The target was a flavin reductase from Micromonospora.

Target sequence: MRRPHLPLRPLWICAACARPWPCGEARVDLVRRYADDPAGLAGHLAGLLREATTDLDWICPEPPDPATIRRRFLGWSERMRHG

Starting minibinder sequence: GPVEEMLEIFEKVADLFKDLKKLTRDYKKNPKLNKKIEVLGKLISKLLKVAETEDPKKAVKKMKKIYKKIEKVAEAIERGGEELDDEELEELLN

Predicted structure:
């Protein structure tokens, strides 16, 4: 049975493929969903970054490197919009 | 397949952590719990790293071993922190 490529909280792995979310398929889906609204995509991802940071800080005694998690959520979207 | 087995382990860990959330709110009041919560988080971080960096078949094998350690620490937390002294906790991280 096909599962959607959504985050499994609070771990933020993809519930369909077990890769860190957003996985490749989730990224493609998001770019297509926001094709006419790039500012909306950026705002959506910034909100999800904030939620993921909160969840992972809650789980982990050593929080993830802020630059690394920011890159995971925000660093790919501009590249994929042009590709 | 191995991806499905990884997801089963992750779902169990997610459920386990949600069950412990209420207990962990007050961990500052119980020094026997704060080290266990720290070790639990390190084991979960190790689980996530293995799943990200290993091919799925190898990842499942390692994740099963890590999950047994997670389960042991979680049970100690649920029982009020009297089990697993600091030395035993450090052995689980190695």
């Amino acid at each position: 049975m096909r599962r959607p490529h959504l985050p499994l909280r609070p771990l933020w792995i993809c519930a369909a493929c077990a890769r860190p979310w957003p996985c490749g398929e989730a990224r493609v889906d998001l770019v297509r969903r926001y094709a006419d609204d790039p500012a909306g995509l950026a705002g959506h991802l910034a909100g999800l970054l904030r939620e993921a940071t909160t969840d992972l800080d809650w789980i982990c005694p050593e929080p993830p490197d802020p630059a690394t998690i920011r890159r995971r959520f925000l660093g790919w979207s501009e590249r994929m919009r042009h590709g | 397949g191995p991806v499905e087995e990884m997801l089963e382990i992750f779902e169990k860990v997610a459920d386990l952590f949600k069950d412990l959330k209420k207990l962990t709110r007050d961990y500052k009041k119980n020094p026997k719990l704060n080290k266990k919560i720290e070790v639990l988080g390190k084991l979960i971080s190790k689980l996530l790293k293995v799943a990200e960096t290993e091919d799925p078949k190898k990842a499942v094998k390692k994740m099963k071993k890590i999950y047994k350690k997670i389960e042991k620490v979680a049970e100690a937390i649920e029982r009020g922190g009297e089990e697993l002294d600091d030395e035993e906790l450090e052995e689980l991280l190695n």

All structures were predictions, and each reported effect rests on a computed assessment of the interface, not on measurement.

## Mutant 1: Phe17Tyr

Phe17, in helix 1 of the binder, lay against target Pro10, Trp58 and Ile59. Phe17Tyr was favored by the calculation over the starting design and became the reference. Tyrosine kept these contacts and added a hydrogen bond to the Trp58 backbone, the likely source of the gain.

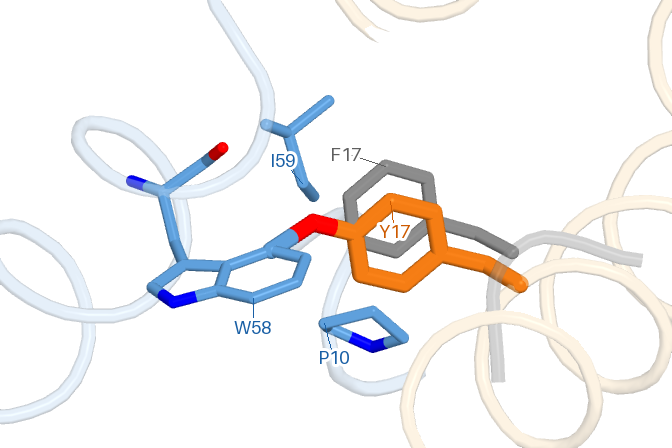
Phe17Tyr with target Pro10, Trp58 and Ile59, showing the old side chain in gray, the new one in orange and target residues in blue. Dashes in these pictures mark polar contacts in a single prediction; only those that persist from model to model count as bonds in the text.

## Mutant 2: Glu38Asp

Glu38Asp shortened an acidic side chain in binder helix 3 that touched target Pro61. It was predicted to be neutral, and the reference was retained. Aspartate still reached Pro61, suggesting that this contact did not need the extra methylene.

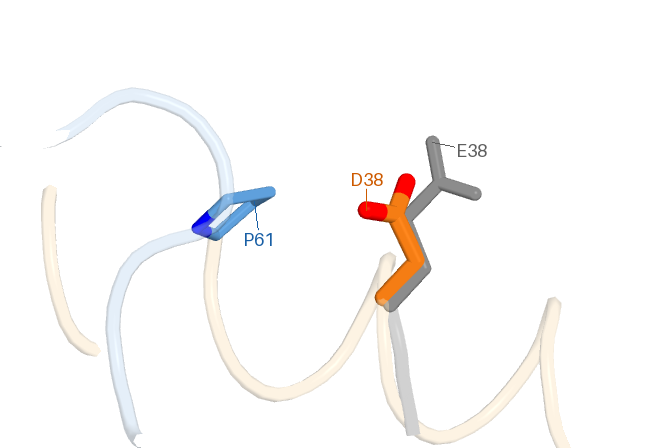
Glu38Asp beside target Pro61.

## Mutant 3: Met6Phe+Tyr17Phe

In binder helix 1, Met6 contacted target Ala18, while Tyr17 met target Pro10, Trp58 and Ile59. Replacing both with phenylalanine was strongly disfavored by the calculation. The binder could not be placed reliably, so no new contacts could be assigned. Crowding at position 6 and removal of the tyrosine hydroxyl may both have contributed.

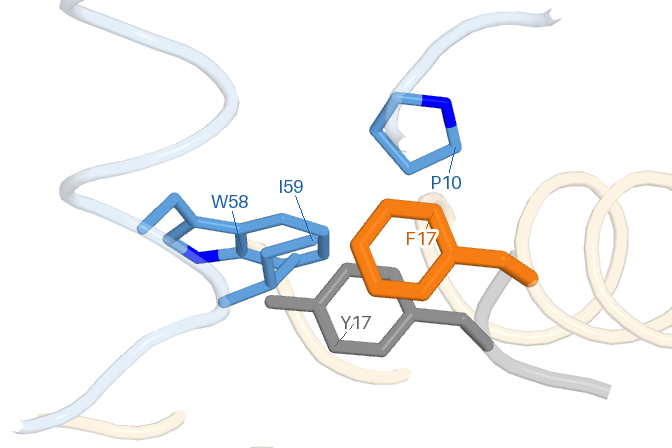
The Tyr17Phe site with target Pro10, Trp58 and Ile59.

## Mutant 4: Gly41Tyr

Gly41, in binder helix 3, only grazed target Ile59 and Pro61. Gly41Tyr gave a large predicted loss. The ring made just marginal contact with target Trp58, Ile59 and Pro61, and binder Ile44 lost its packing against Ile59. The added bulk probably hindered the close approach of the helix.

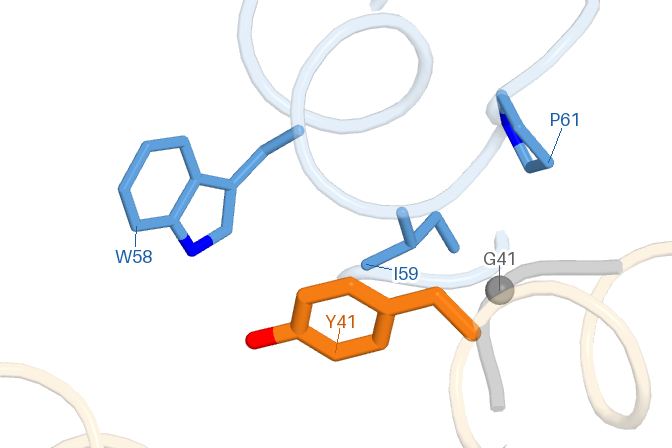
Gly41Tyr near target Trp58, Ile59 and Pro61.

## Mutant 5: Lys42Tyr+Ser45Asp

In binder helix 3, Lys42 rested on target Pro61, and Ser45 lay at the edge of target Cys60 and Pro61. Lys42Tyr+Ser45Asp produced no predicted change and was not kept. Tyr42 retained Pro61 and hydrogen-bonded to target Glu62, while Asp45 packed against Cys60. Binder Glu52 lost its backbone hydrogen bond to target Arg19, possibly offsetting these additions.

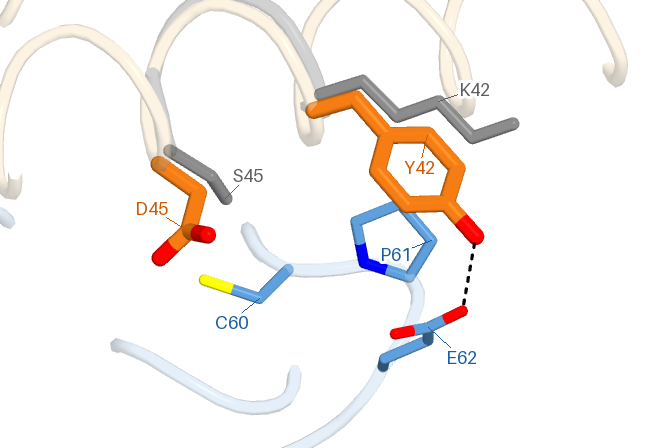
Lys42Tyr+Ser45Asp with target Cys60, Pro61 and Glu62.

## Mutant 6: Asp55Pro

Asp55Pro altered a binder loop residue that had no persistent contact with the target. The calculation neither favored nor disfavored it. Proline also stayed clear of the target, and the loop apparently tolerated its more restricted backbone.

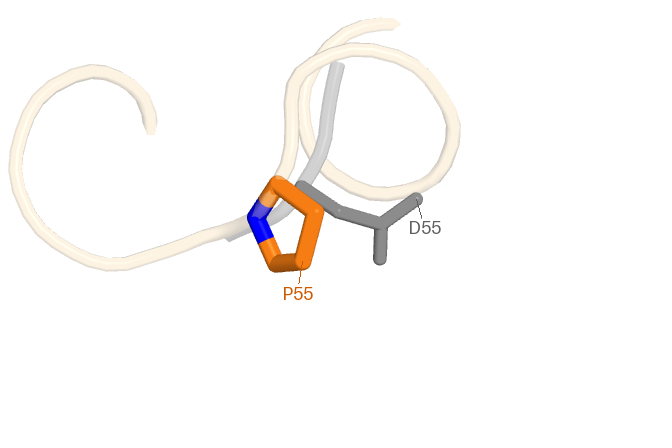
Asp55Pro, with no target residue near enough to show.

## Mutant 7: Ala14Ser+Gly41Ser

Binder Ala14 (helix 1) lightly touched target Arg9, Pro10 and Leu11, as binder Gly41 (helix 3) did target Ile59 and Pro61. Serine at both sites was predicted to be deleterious. Both serines made only glancing contacts, and the backbone hydrogen bond from binder Glu52 to target Arg19 disappeared. Hydroxyls may be costly beside these largely nonpolar surfaces, although neither mutation was tested alone.

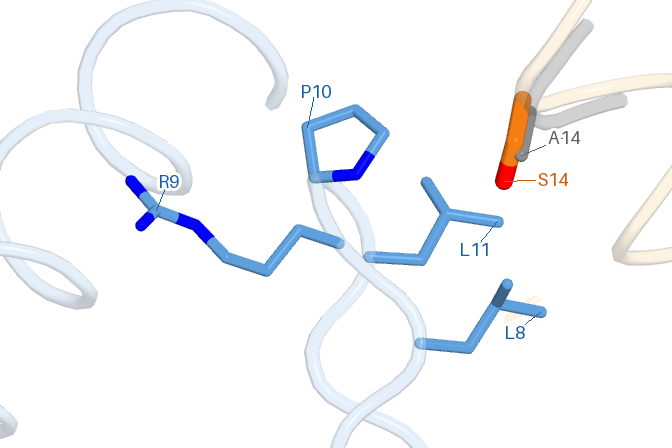
Ala14Ser with target Leu8, Arg9, Pro10 and Leu11.

## Mutant 8: Tyr17Ile+Lys42Met

Binder Tyr17 packed against target Pro10, Trp58 and Ile59 and bonded to the Trp58 backbone, while binder Lys42 touched target Pro61. Tyr17Ile+Lys42Met was predicted to be neutral and was not adopted. Ile17 lost the hydrogen bond but kept the packing, and both it and binder Leu48 now engaged target Leu11. Met42 retained Pro61. Broader nonpolar contact may have compensated for the missing bond.

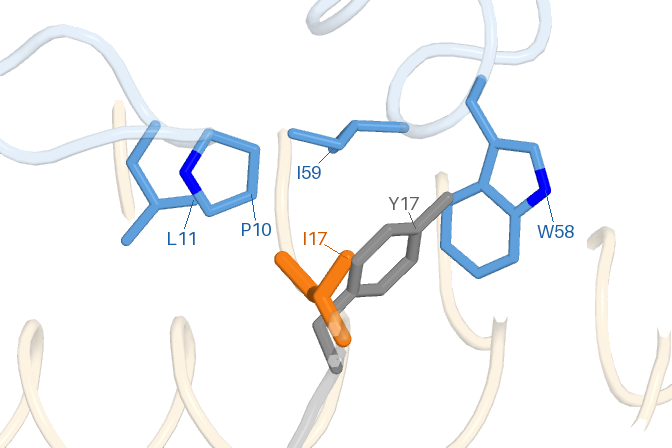
Tyr17Ile among target Pro10, Leu11, Trp58 and Ile59.

## Mutant 9: Phe10Leu

Phe10, in binder helix 1, spanned target Leu11, Ile13 and Ala18. Phe10Leu was disfavored by the calculation. Leucine held Leu11 and Ile13 but no longer reached Ala18, and new packing of binder Leu48 against Leu11 did not make up the difference. The aromatic ring probably covered this hydrophobic patch more completely.

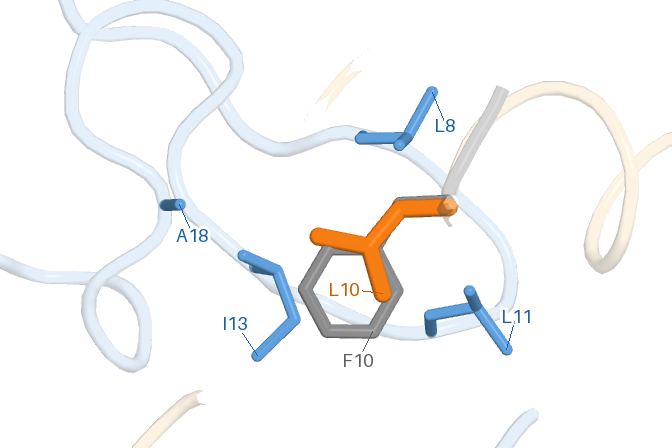
Phe10Leu with target Leu8, Leu11, Ile13 and Ala18.

## Mutant 10: Glu52Tyr

Glu52, in binder helix 3, formed a backbone hydrogen bond with target Arg19 and lay against target Pro20. Glu52Tyr led to a predicted loss. Tyrosine contacted Pro20 and target Ile13, but the hydrogen bond was gone. That bond was also absent in the neutral mutant 5, so added bulk or removal of a negative charge near Arg19 may have mattered too.

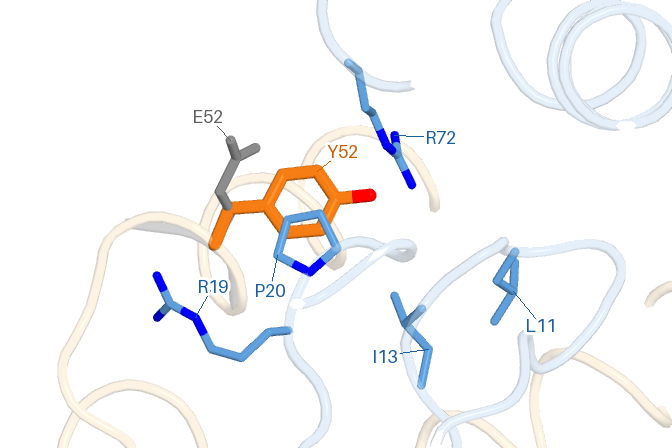
Glu52Tyr with target Leu11, Ile13, Arg19, Pro20 and Arg72.

## Mutant 11: Phe10Met+Ser45Val

Binder Phe10 covered target Leu11, Ile13 and Ala18, whereas binder Ser45 only brushed target Cys60 and Pro61. Phe10Met+Ser45Val was predicted to be strongly deleterious. Met10 lost Ala18, although Val45 packed against Cys60, binder Leu48 reached Leu11, and binder Tyr17 gained a hydrogen bond to the backbone of target Ile59. Removal of the ring plausibly contributed, but the contacts did not explain the size of the loss.

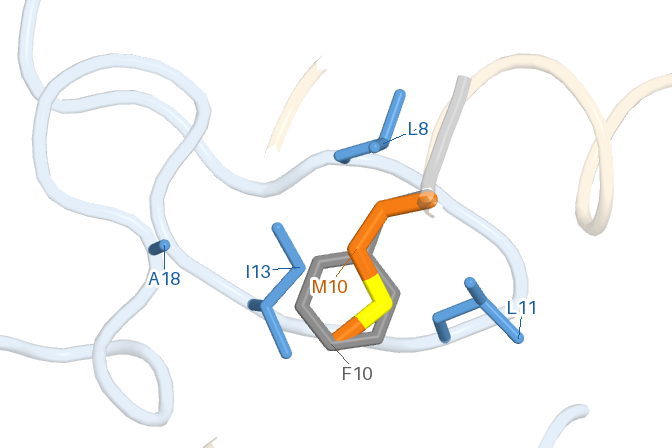
Phe10Met with target Leu8, Leu11, Ile13 and Ala18.

## Mutant 12: Leu48Ile

Leu48, in binder helix 3, made only faint contact with target Leu11 and Ile13. The calculation disfavored Leu48Ile. Isoleucine settled against Ile13, but binder Lys42 lost its packing with target Pro61, and binder Glu52 its backbone hydrogen bond to target Arg19. Branching closer to the backbone may have shifted the helix.

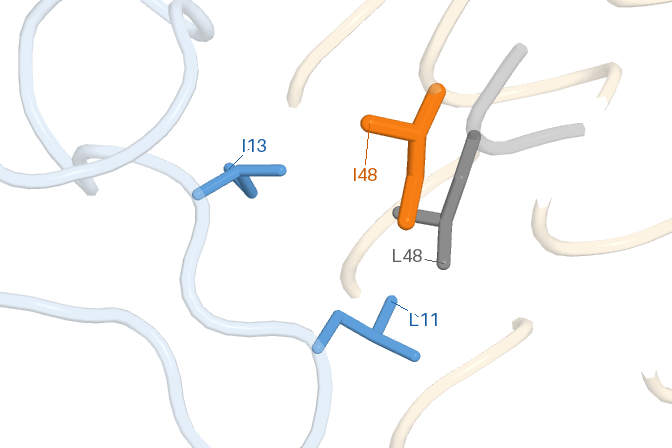
Leu48Ile beside target Leu11 and Ile13.

## Mutant 13: Leu7Ala+Tyr17Phe

In binder helix 1, Leu7 sat against target Ala15, Ala16 and Ala18, and Tyr17 bonded to the backbone of target Trp58. Leu7Ala+Tyr17Phe resulted in a predicted loss. Ala7 scarcely reached the target, and Phe17 kept its packing without the hydrogen bond. Binder Glu52 disengaged from target Arg19 and Pro20, while binder Glu11 and Leu48 gained contact with target Leu8 and Ile13, respectively. Because reverting Tyr17 was itself expected to be unfavorable, the cost of Ala7 remained uncertain.

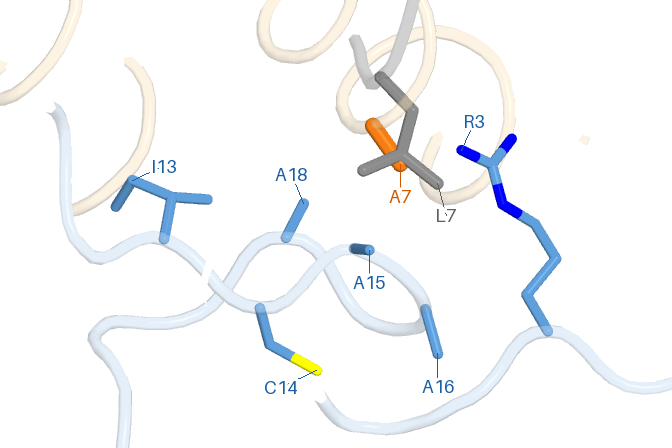
Leu7Ala with target Arg3, Ile13, Cys14, Ala15, Ala16 and Ala18.

## Mutant 14: Thr24Asp+Ile37Phe

Thr24, in a binder loop, grazed target Trp58, and Ile37, in binder helix 3, had no lasting target contact. Thr24Asp+Ile37Phe was predicted to be beneficial, and both mutations joined Phe17Tyr in the reference. Neither new residue touched the target consistently, so direct contacts did not account for the gain. An effect on the binder's own conformation was possible, but could not be assigned to either mutation.

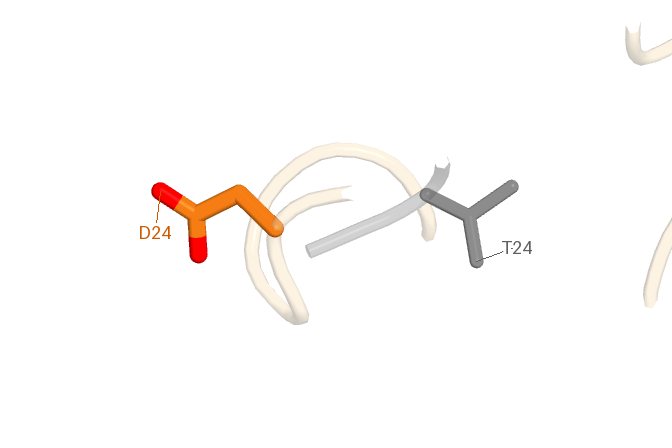
Thr24Asp, with the previous binder superposed on the new pose and no target residue near enough to show.

## Mutant 15: Leu7Val

Leu7Val shortened the binder side chain lying on target Ala15, Ala16 and Ala18. Relative to the new reference there was neither a predicted gain nor a loss, and leucine was retained. Valine kept Ala15 and Ala18, and binder Glu11 gained contact with target Leu8. A somewhat smaller aliphatic group thus seemed sufficient.

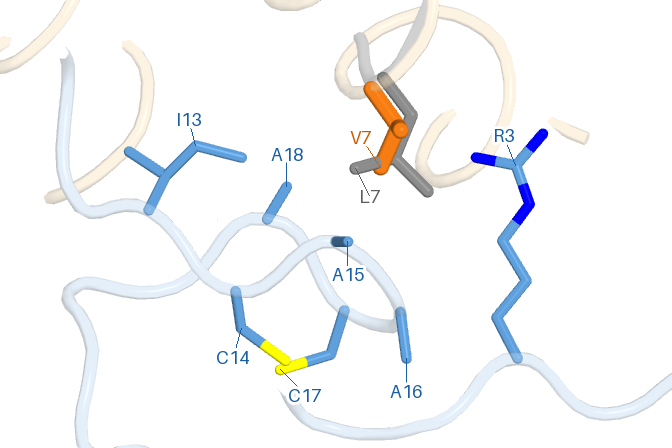
Leu7Val with target Arg3 and the stretch from Ile13 to Ala18.

## Mutant 16: Phe10Leu+Tyr17Phe

Binder Phe10 contacted target Leu11, Ile13 and Ala18, while binder Tyr17 touched target Ile59 and bonded to the backbone of target Trp58. Phe10Leu+Tyr17Phe was disfavored by the calculation. Leu10 lost Ala18, and Phe17 lay against Trp58 and Ile59 without the bond. Binder Lys18 and Tyr27 formed hydrogen bonds to the backbones of target Arg9 and Trp58, respectively, but these apparently could not compensate.

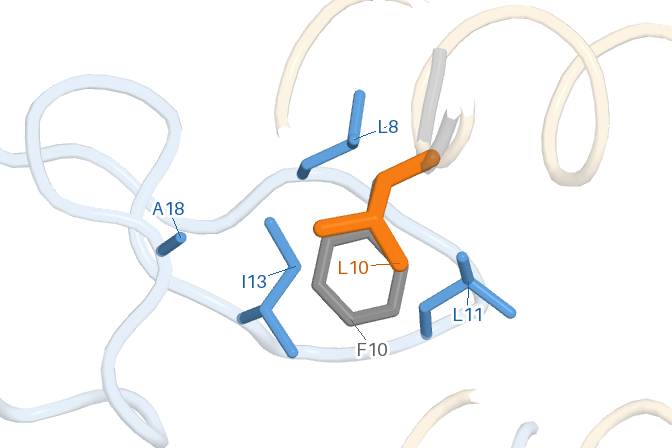
Phe10Leu facing target Leu8, Leu11, Ile13 and Ala18.

## Mutant 17: Glu11Arg

Glu11Arg reversed the charge of a binder helix 1 residue that formed a salt bridge with target Arg3. The mutation was predicted to be neutral and was not kept. Arg11 placed a like charge near Arg3, but binder Glu4 took over the salt bridge, which probably cushioned the change.

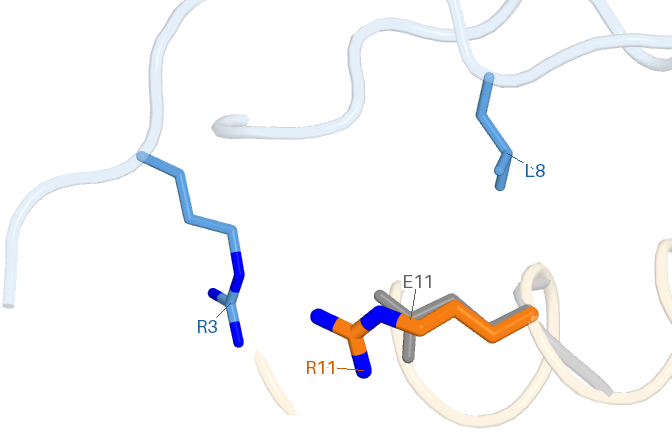
Glu11Arg near target Arg3 and Leu8.

## Mutant 18: Leu7Phe

Leu7Phe introduced an aromatic ring where the binder met target Ala15, Ala16 and Ala18. A large predicted loss followed, and no reliable arrangement of the complex emerged. Given the tolerance for valine, the ring was perhaps too bulky for this alanine-rich loop.

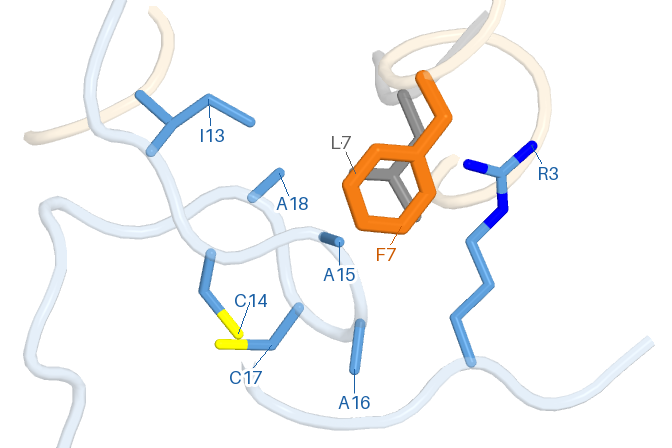
The Leu7Phe site with target Arg3 and the stretch from Ile13 to Ala18.

## Mutant 19: Phe10Leu+Leu23Ile

Binder Phe10 rested on target Leu11, Ile13 and Ala18, whereas Leu23, in a binder loop, made no sustained target contact. Phe10Leu+Leu23Ile was predicted to be deleterious. Ile23 remained off the interface, and Leu10 again lost Ala18. Binder Leu48 reached Leu11, and binder Ala51 gained a backbone hydrogen bond to target Arg19. The resemblance to mutant 9 pointed to the missing ring as the likely cause.

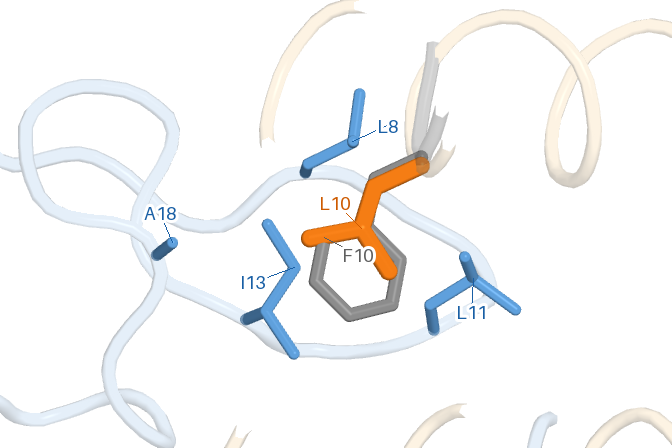
Phe10Leu alongside target Leu8, Leu11, Ile13 and Ala18.

## Final design and target preferences

The best design was mutant 14, which carried Phe17Tyr+Thr24Asp+Ile37Phe. It was favored by the calculation over the starting design, and its interface was predicted with confidence.

Final sequence: GPVEEMLEIFEKVADLYKDLKKLDRDYKKNPKLNKKFEVLGKLISKLLKVAETEDPKKAVKKMKKIYKKIEKVAEAIERGGEELDDEELEELLN

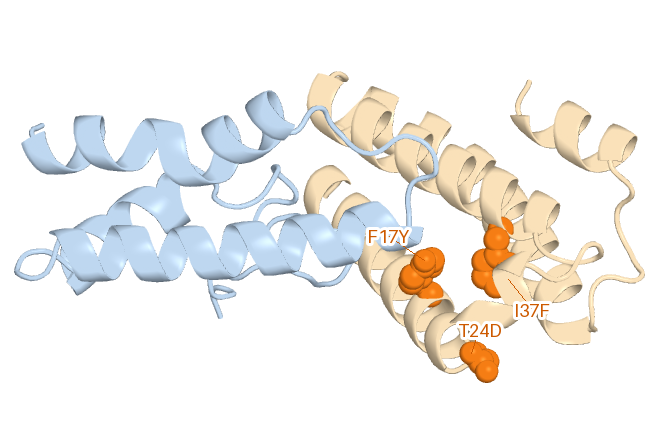
The final complex, with the target in pale blue, the binder in pale orange and the side chains of Phe17Tyr+Thr24Asp+Ile37Phe as orange spheres.

The modelled interface was largely nonpolar. In binder helix 1, Val3, Met6, Leu7, Phe10, Val13 and Ala14 covered the target loop from Leu8 to Ala18, while Tyr17 and Lys21 engaged the target's Trp58 and Ile59 patch. In binder helix 3, Ile44 met target Ile59, Glu38 and Lys42 met target Pro61, and Glu52 met target Arg19 and Pro20.

The predictions favored phenylalanine at binder position 10, a medium aliphatic side chain at 7, glycine at 41, leucine at 48 and glutamate at 52. At 17 they favored tyrosine, bonded to the target backbone, over phenylalanine, although isoleucine was tolerated alongside Lys42Met. Asp24 and Phe37 were favored as a pair, and positions 11, 38, 42 and 55 tolerated the substitutions tried.

The predictions argued against aromatic bulk at binder positions 7, 41 and 52, isoleucine at 48, and removal of the ring at 10. New contacts often brought no predicted gain when established ones were lost in exchange.